Student: An isoleucine sits on a strand amid acidic residues at this site on our target, immunity protein 50 of a polymorphic toxin system.

The target sequence is MPQLPPIGAEIPCSMLAINSPLRIRTALVSVDFRGGIKHRIDVNPDDPVDSVRMRTIGFRISAELPSDDGHHGSIVIEQNDIDADPKSLLRLTQQFPPKYEHIMVLDFAMIVEQSGNGDEPLVLTTKDPAKLIGNLTQYPPRGDLYQLQNPVDLVDPDAPDTVVATLQKLPVKIGGL

The starting minibinder is RRFRAGLSTSQRKKVRAAMIRLKYAIRRKYGSADVDDPEFQRFAARIYHRKGWIDDAQFEKFLAEI

Predicted starting complex, target first:
């Protein structure tokens, strides 16, 4: 059986990240993200035998934003654009039994609706793309845990020198429904 | 296929943020908005052009692609 996914395959996976610490301005909150991601498998010319590149062709997760007054807000994370160039990598690090390193590179918008009080949503973008790292025993993953390599700073695209929010961790389980 | 074709990465992020803000403003006032609606896209492009985020040539290209 092939140990790597076939070139051109489009693979959807569920995403669930419980207790993700997010700083929005001065407030620190813990939120539970859920949603999914879809990748298309591309050749990795630098190591075509033991790895593939991946193009993110869909990514959206969302969370409820806790509120003291019972008016729940929301947070949506969604992909900015379909990748023009595949940046994510799945690399076979051991053949028997198979083990993988999966580096996901995600460039996204974050949309924060604070409450039902009529305020405009806060619309942010990643200052630098997020990198999530998973060490897998199978691909597609079946609930394997990925972690952010670094905290993710989020900025208003019209004022990109000012960090407005930071996603500090994203302990996300991918796959397994 | 979208008016965002031919923009730099920075310009695409600004356009996307403006489109999202407009979608939520319309949803707040009218209850729903479809971001793929050509009238919504024309309205958003006019706003972005008025704000100076795209020049006249980019604006005409965007409108021609809707």
């Amino acid at each position: 059986m092939p140990q790597l996914p076939p070139i051109g395959a489009e693979i959807p996976c569920s995403m669930l990240a419980i207790n993700s610490p997010l700083r929005i301005r001065t407030a620190l909150v813990s939120v539970d993200f859920r949603g999914g991601i879809k990748h298309r498998i591309d050749v990795n010319p630098d190591d075509p035998v033991d790895s593939v590149r991946m193009r993110t062709i869909g990514f959206r997760i969302s969370a409820e934003l806790p509120s003291d007054d019972g008016h729940h807000g929301s947070i949506v994370i969604e992909q900015n654009d379909i990748d023009a160039d595949p940046k994510s990598l799945l690399r076979l690090t051991q053949q028997f039994p198979p083990k993988y390193e999966h580096i996901m590179v995600l460039d996204f918008a974050m949309i924060v609706e604070q409450s039902g009080n009529g305020d405009e949503p806060l619309v942010l973008t990643t200052k630098d793309p997020a990198k999530l790292i998973g060490n897998l025993t199978q691909y597609p993953p079946r609930g394997d845990l990925y972690q952010l390599q670094n905290p993710v700073d989020l900025v208003d695209p019209d004022a990109p020198d000012t960090v407005v929010a930071t996603l500090q961790k994203l302990p996300v389980k991918i796959g397994g429904l | 296929r979208r008016f965002r074709a031919g923009l730099s990465t920075s310009q695409r992020k600004k356009v996307r943020a403006a489109m999202i803000r407009l979608k939520y403003a319309i949803r707040r006032k009218y209850g729903s908005a479809d971001v793929d609606d050509p009238e919504f896209q024309r309205f958003a492009a006019r706003i972005y052009h008025r704000k100076g985020w795209i020049d006249d040539a980019q604006f005409e290209k965007f409108l021609a692609e809707i």

How do they meet?

Tutor: All structures and binding changes here are computed predictions, not measurements. The binder has 66 residues, so higher numbers belong to the target. Its second helix lays Ile20 and Tyr24 against that isoleucine, Ile111. Around them, Arg12 pairs with Asp81, Lys13 with Asp107, Arg16 with Glu78, and Arg21 with Asp156 and Asp158.

Student: What do I20G and R28N do together?

Tutor: Predicted affinity falls, and the variant has no reliable pose. Ile20 rests on target Ile111 and Val123 in the parent sequence, and Arg28 on Gly118. Glycine probably leaves the hydrophobic patch uncovered, though either mutation could be responsible.

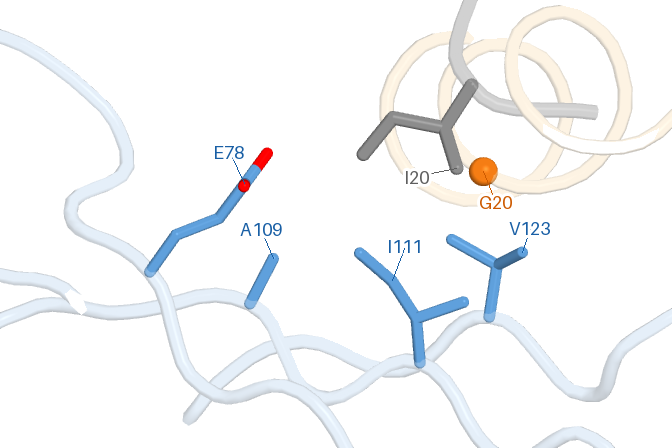
I20G laid onto the earlier pose, with the old side chain gray, the new residue orange and target residues, including Ile111 and Val123, blue. These views use one predicted model apiece and draw its polar contacts as dashes; the discussion ignores those that don't recur across predictions.

Student: And R16L with R21T?

Tutor: This variant is predicted to bind more weakly, and its placement is uncertain. Neutral side chains cannot replace the arginines' salt bridges to target Glu78, Asp156 and Asp158, which may explain the loss.

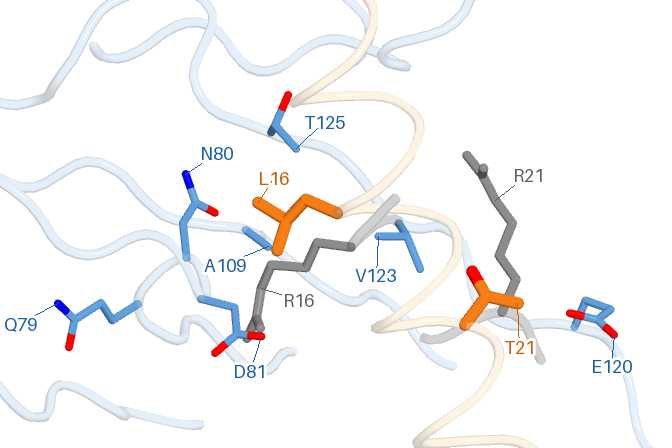
R16L and R21T, with target Gln79, Asn80 and Val123.

Student: How about K13A with I20V?

Tutor: It scores below the parent sequence, with no trustworthy pose. Alanine removes the charge facing target Asp107, and valine offers less bulk to Ile111 and Val123. Either could matter.

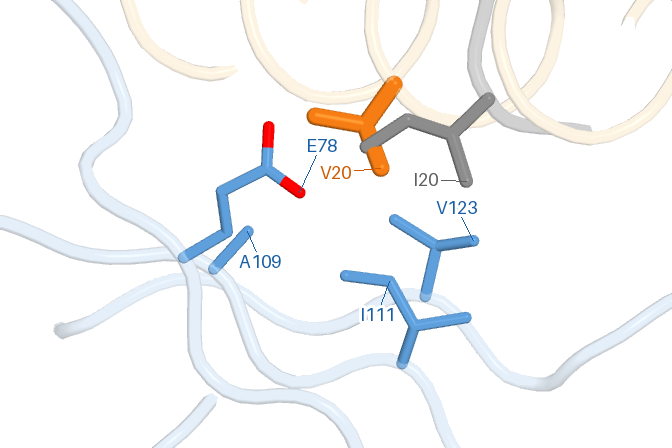
I20V beside target Ile111 and Val123.

Student: What about K13R alone?

Tutor: Predicted affinity is about the same, so lysine stays. Arginine keeps the salt bridge to target Asp107, the packing against Thr125 and the hydrogen bond to the Thr126 backbone. It also reaches Pro157, without evident benefit.

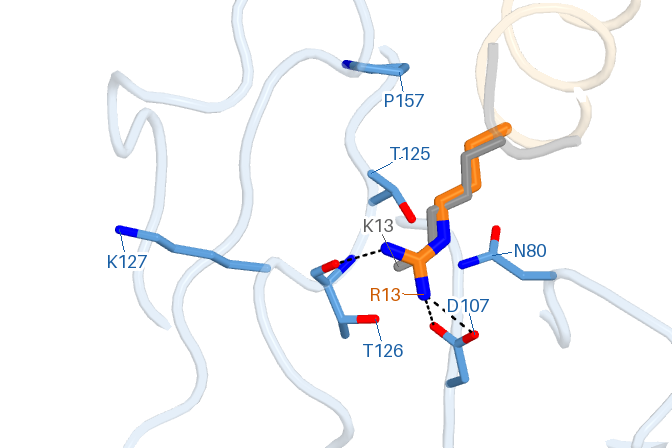
K13R among target Asp107, Thr125, Thr126 and Pro157.

Student: What does K23R do?

Tutor: Predicted affinity rises, and this becomes the parent sequence. Lys23, on the second helix, has no stable partner, whereas arginine forms a salt bridge with target Glu78, perhaps because its broad guanidinium group reaches farther. Binder Lys13 also gains hydrogen bonds to Thr125 and Thr126.

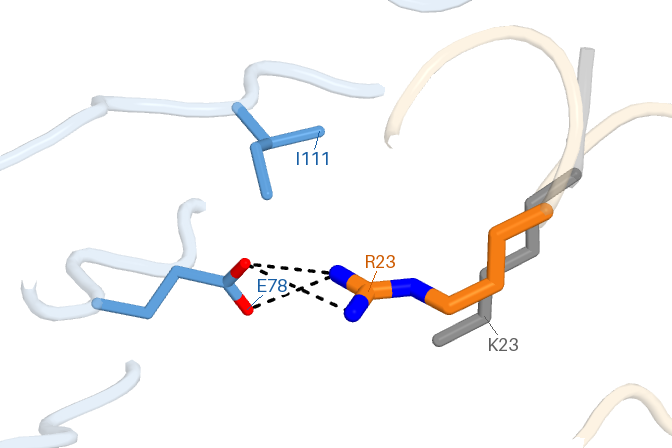
K23R with target Glu78 and Ile111.

Student: And K13E?

Tutor: The modelled interface deteriorates sharply, leaving no dependable pose. Lysine pairs with target Asp107, so glutamate probably turns attraction into repulsion.

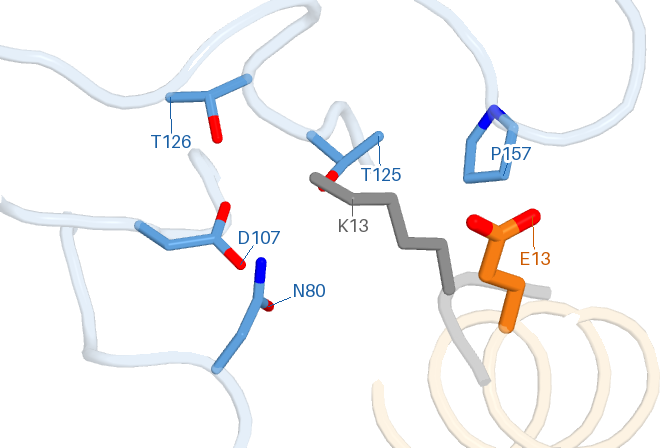
K13E laid onto the earlier pose, near target Asp107, Thr125 and Thr126.

Student: Suppose K13R comes with Y24R?

Tutor: The variant scores far below the parent sequence and cannot be placed reliably. Tyr24 lies against target Ile111, Glu113 and Pro121, so losing its ring is a plausible cause. However, K13R could also contribute now that Arg23 is present.

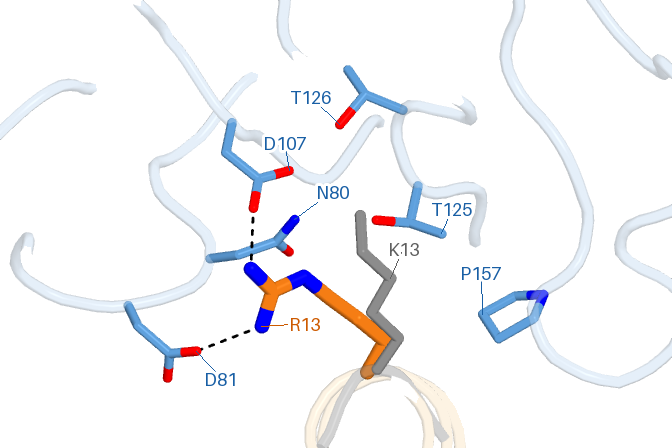
K13R near target Asp107, Thr125 and Thr126.

Student: What happens with R4A and R16M?

Tutor: Predicted binding holds roughly level, and neither is kept. Position 4, on the first helix, loses its salt bridge to target Asp81. Met16 still leans on Asn80 but gives up Glu78 and the Gln79 backbone, and binder Lys13 loses its bridge to Asp107. Arg28 gains contact with Glu120, and Arg23 may cover Glu78 well enough alone.

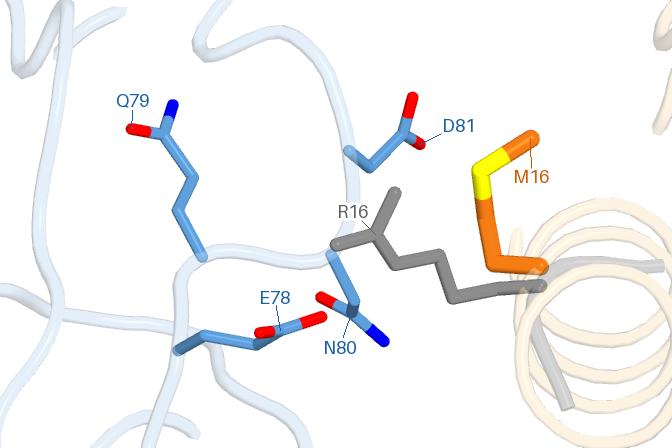
R16M with target Glu78, Gln79 and Asn80.

Student: How do I26Y and W53Y fare?

Tutor: The modelled interface improves, and both carry forward. In a binder loop, Tyr53 lies against target Asp158 and hydrogen-bonds to it, where tryptophan has no lasting contact. Binder Arg21 also gains a hydrogen bond to the Val123 backbone. A hydroxyl suits a carboxylate, but Tyr26, though not engaging the target, may share the credit.

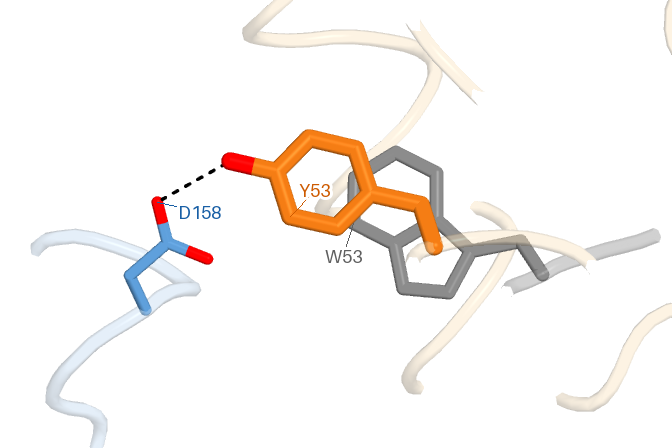
W53Y beside target Asp158, with the old binder laid onto the new pose.

Student: And K14W with I20V?

Tutor: Predicted affinity falls steeply, and no pose is convincing. Tryptophan may be too bulky where Lys14 meets target Pro157, or valine too short for Ile111 and Val123. The pairing leaves this open.

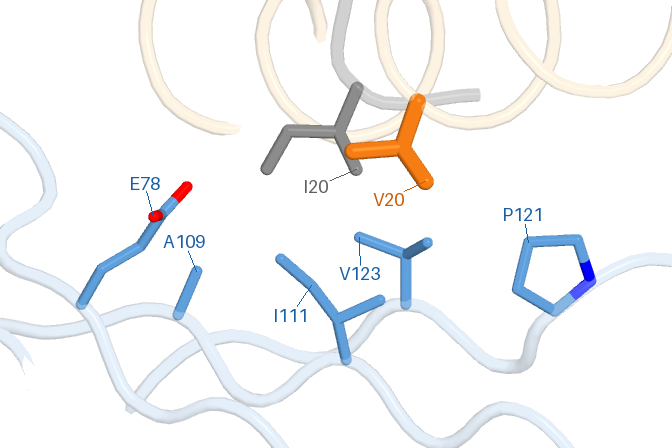
I20V with target Ile111, Pro121 and Val123.

Student: What comes of F3W?

Tutor: It is predicted to bind more tightly and joins the parent sequence. Neither ring at this first-helix position touches the target consistently, so the contacts don't explain the gain.

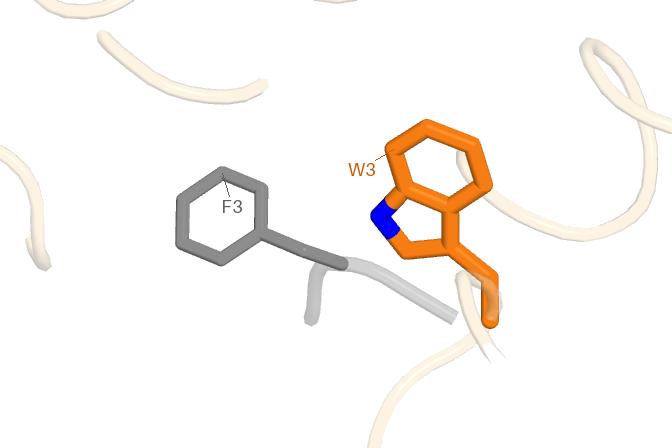
F3W, with the old binder laid onto the new pose and no target residue close enough to draw.

Student: How does K13R behave in this parent sequence?

Tutor: Here it is predicted to bind much more weakly. Arginine holds target Asp107 and the Thr126 backbone but trades Thr125 for Pro157, while binder Arg23 loses Glu78. The larger side chain may not fit the current arrangement, so a mutation tolerated in one background can be costly in another.

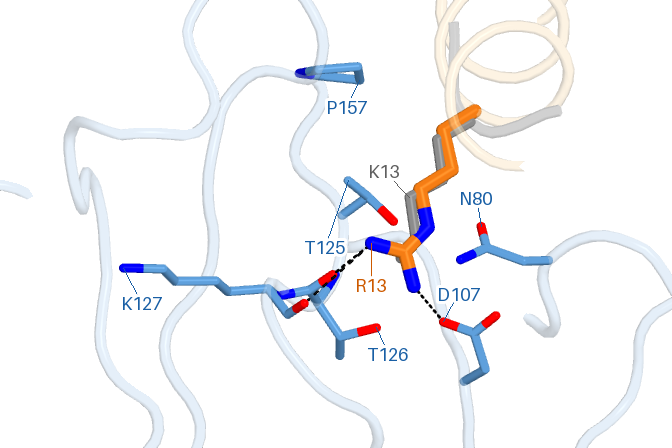
K13R beside target Asp107, Thr125, Thr126 and Pro157.

Student: What about Y48F?

Tutor: The modelled interface deteriorates greatly. Neither residue, on the third helix, has a steady target partner. Yet despite some new packing elsewhere, binder Arg16 loses its hydrogen bond to the Asn80 backbone, Arg23 loses Glu78, and Tyr24 leaves Ile111. The hydroxyl may help the binder hold its shape.

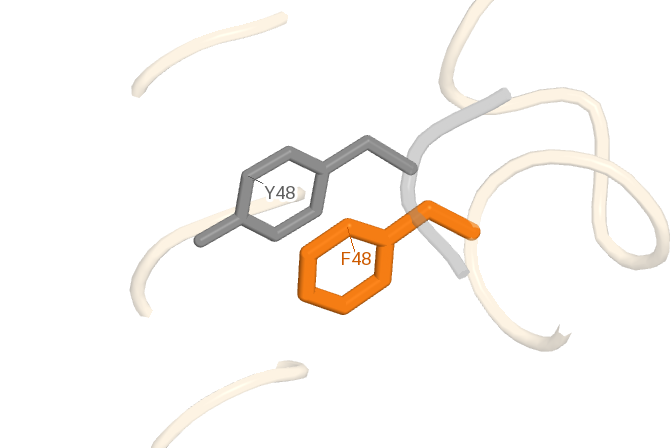
Y48F, with no target residue close enough to draw.

Student: And R28K with Y30F?

Tutor: This pair scores far below the parent sequence. Lys28 keeps arginine's hydrogen bond to the target Gly118 backbone but not its packing, and position 30 has no lasting contact either way. Binder Tyr24 loses Ile111 and gains Glu120, while Lys13 loses its Thr125 hydrogen bond. Either mutation might shift the second helix.

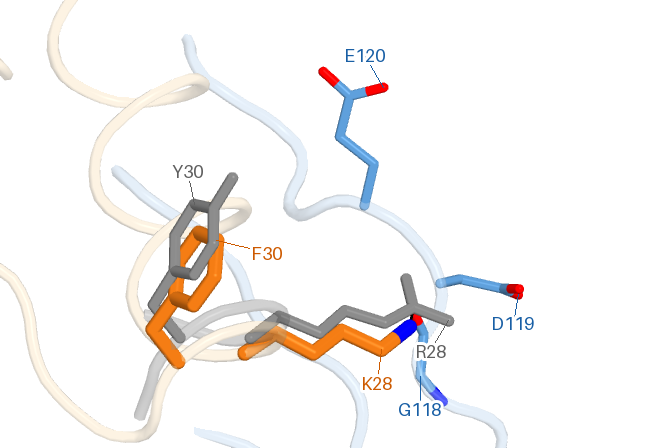
R28K and Y30F, with target Gly118, Asp119 and Glu120.

Student: What does R12Y do?

Tutor: Predicted affinity falls a long way. Tyrosine rests against target Asp81 and hydrogen-bonds to the Asn80 backbone, but the salt bridge is gone. Binder Arg23 loses Glu78, and Lys13 and Arg16 lose hydrogen bonds, suggesting that the ring unsettles the helix's other contacts.

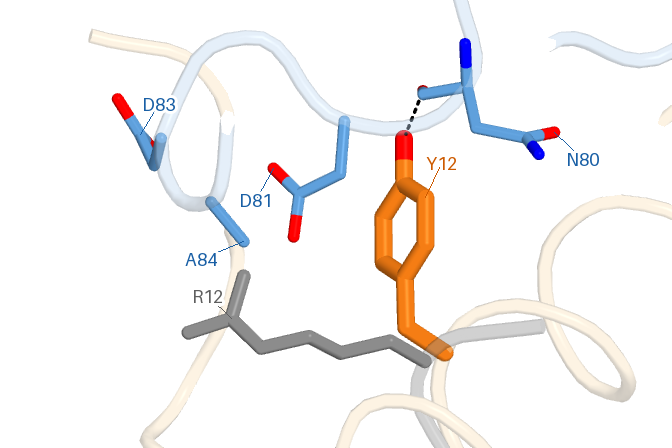
R12Y beside target Asn80 and Asp81.

Student: And R12L?

Tutor: It is predicted to bind more weakly than the parent sequence. Leucine only grazes target Asp81 and has no charge to offer it, a possible cause. Binder Lys13 also loses its Thr125 hydrogen bond, and Tyr24 its contact with Glu113.

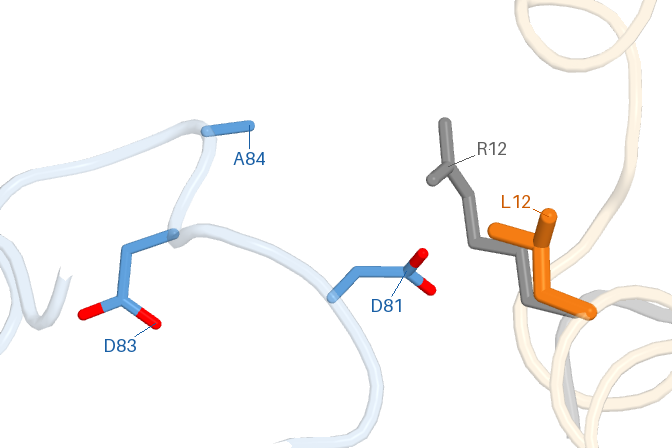
R12L near target Asp81, Asp83 and Ala84.

Student: What happens with K61A and F62A?

Tutor: The variant scores above the parent sequence and replaces it. Both positions lie on the fourth helix, with no persistent target contact before or after, so the interface offers no explanation.

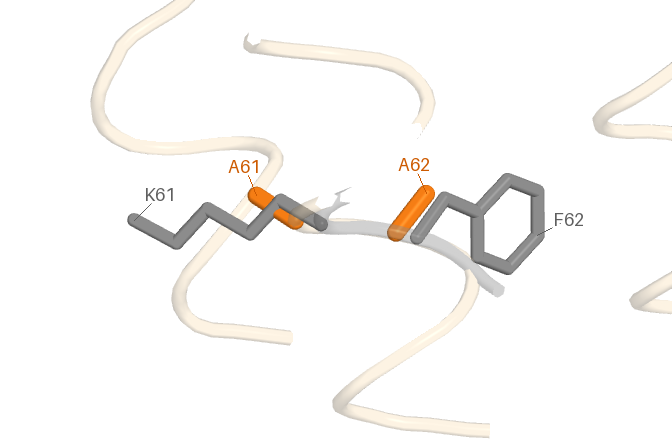
K61A and F62A, with no target residue close enough to draw.

Student: How about R12G?

Tutor: Predicted affinity falls, so arginine stays. Arg12 only brushes target Asp81 in this parent sequence, and glycine loses even that. Binder Lys13 loses its Thr125 hydrogen bond, although Arg21 gains one to the Val123 backbone. Every replacement at position 12 removes a positive charge, which may help here even without a firm salt bridge.

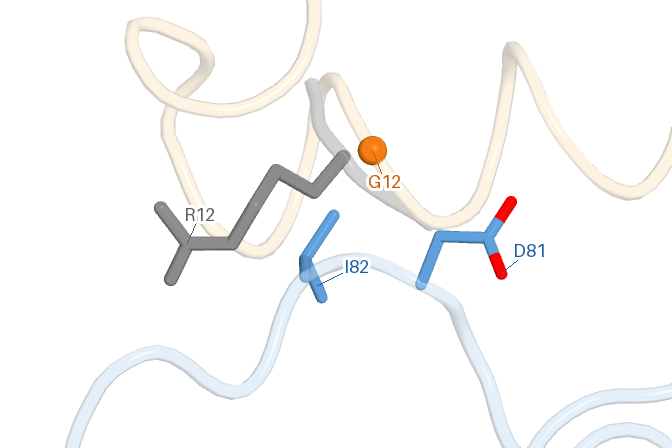
R12G near target Asp81 and Ile82.

Student: Which design ranks highest overall?

Tutor: The one carrying F3W, K23R, I26Y, W53Y, K61A and F62A. It scores far above the start, and its interface is predicted with confidence.

Its sequence is RRWRAGLSTSQRKKVRAAMIRLRYAYRRKYGSADVDDPEFQRFAARIYHRKGYIDDAQFEAALAEI

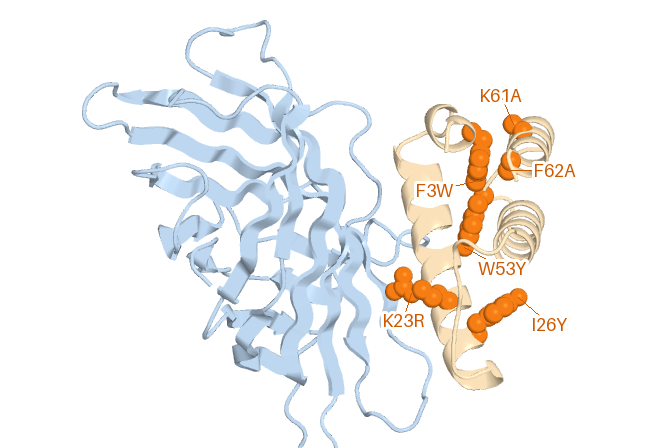
The final complex, with the target pale blue, the binder pale orange and side chains that differ from the start as orange spheres.

Student: So what does this target want from a binder?

Tutor: The predictions favor a helix with a hydrophobic center and positively charged surroundings. Binder Ile20 and Tyr24 cover target Ile111, Val123 and Pro121, suggesting a need for a full-sized aliphatic side chain and an aromatic ring, though both are changed only alongside other mutations. Lysine at 13 suits Asp107, Thr125 and Thr126. Arginine suits position 23 opposite Glu78, 21 opposite Asp156, 12 near Asp81 and 28 against Gly118, while Arg4 and Arg16 appear more replaceable. Tyr53 adds a hydrogen bond to Asp158.

They disfavor an acid at 13, arginine there in the later background, uncharged residues at 12 and, less certainly, smaller ones at 20. Away from the interface, they favor Trp3 and the paired alanines at 61 and 62, and argue against removing the hydroxyl of Tyr48.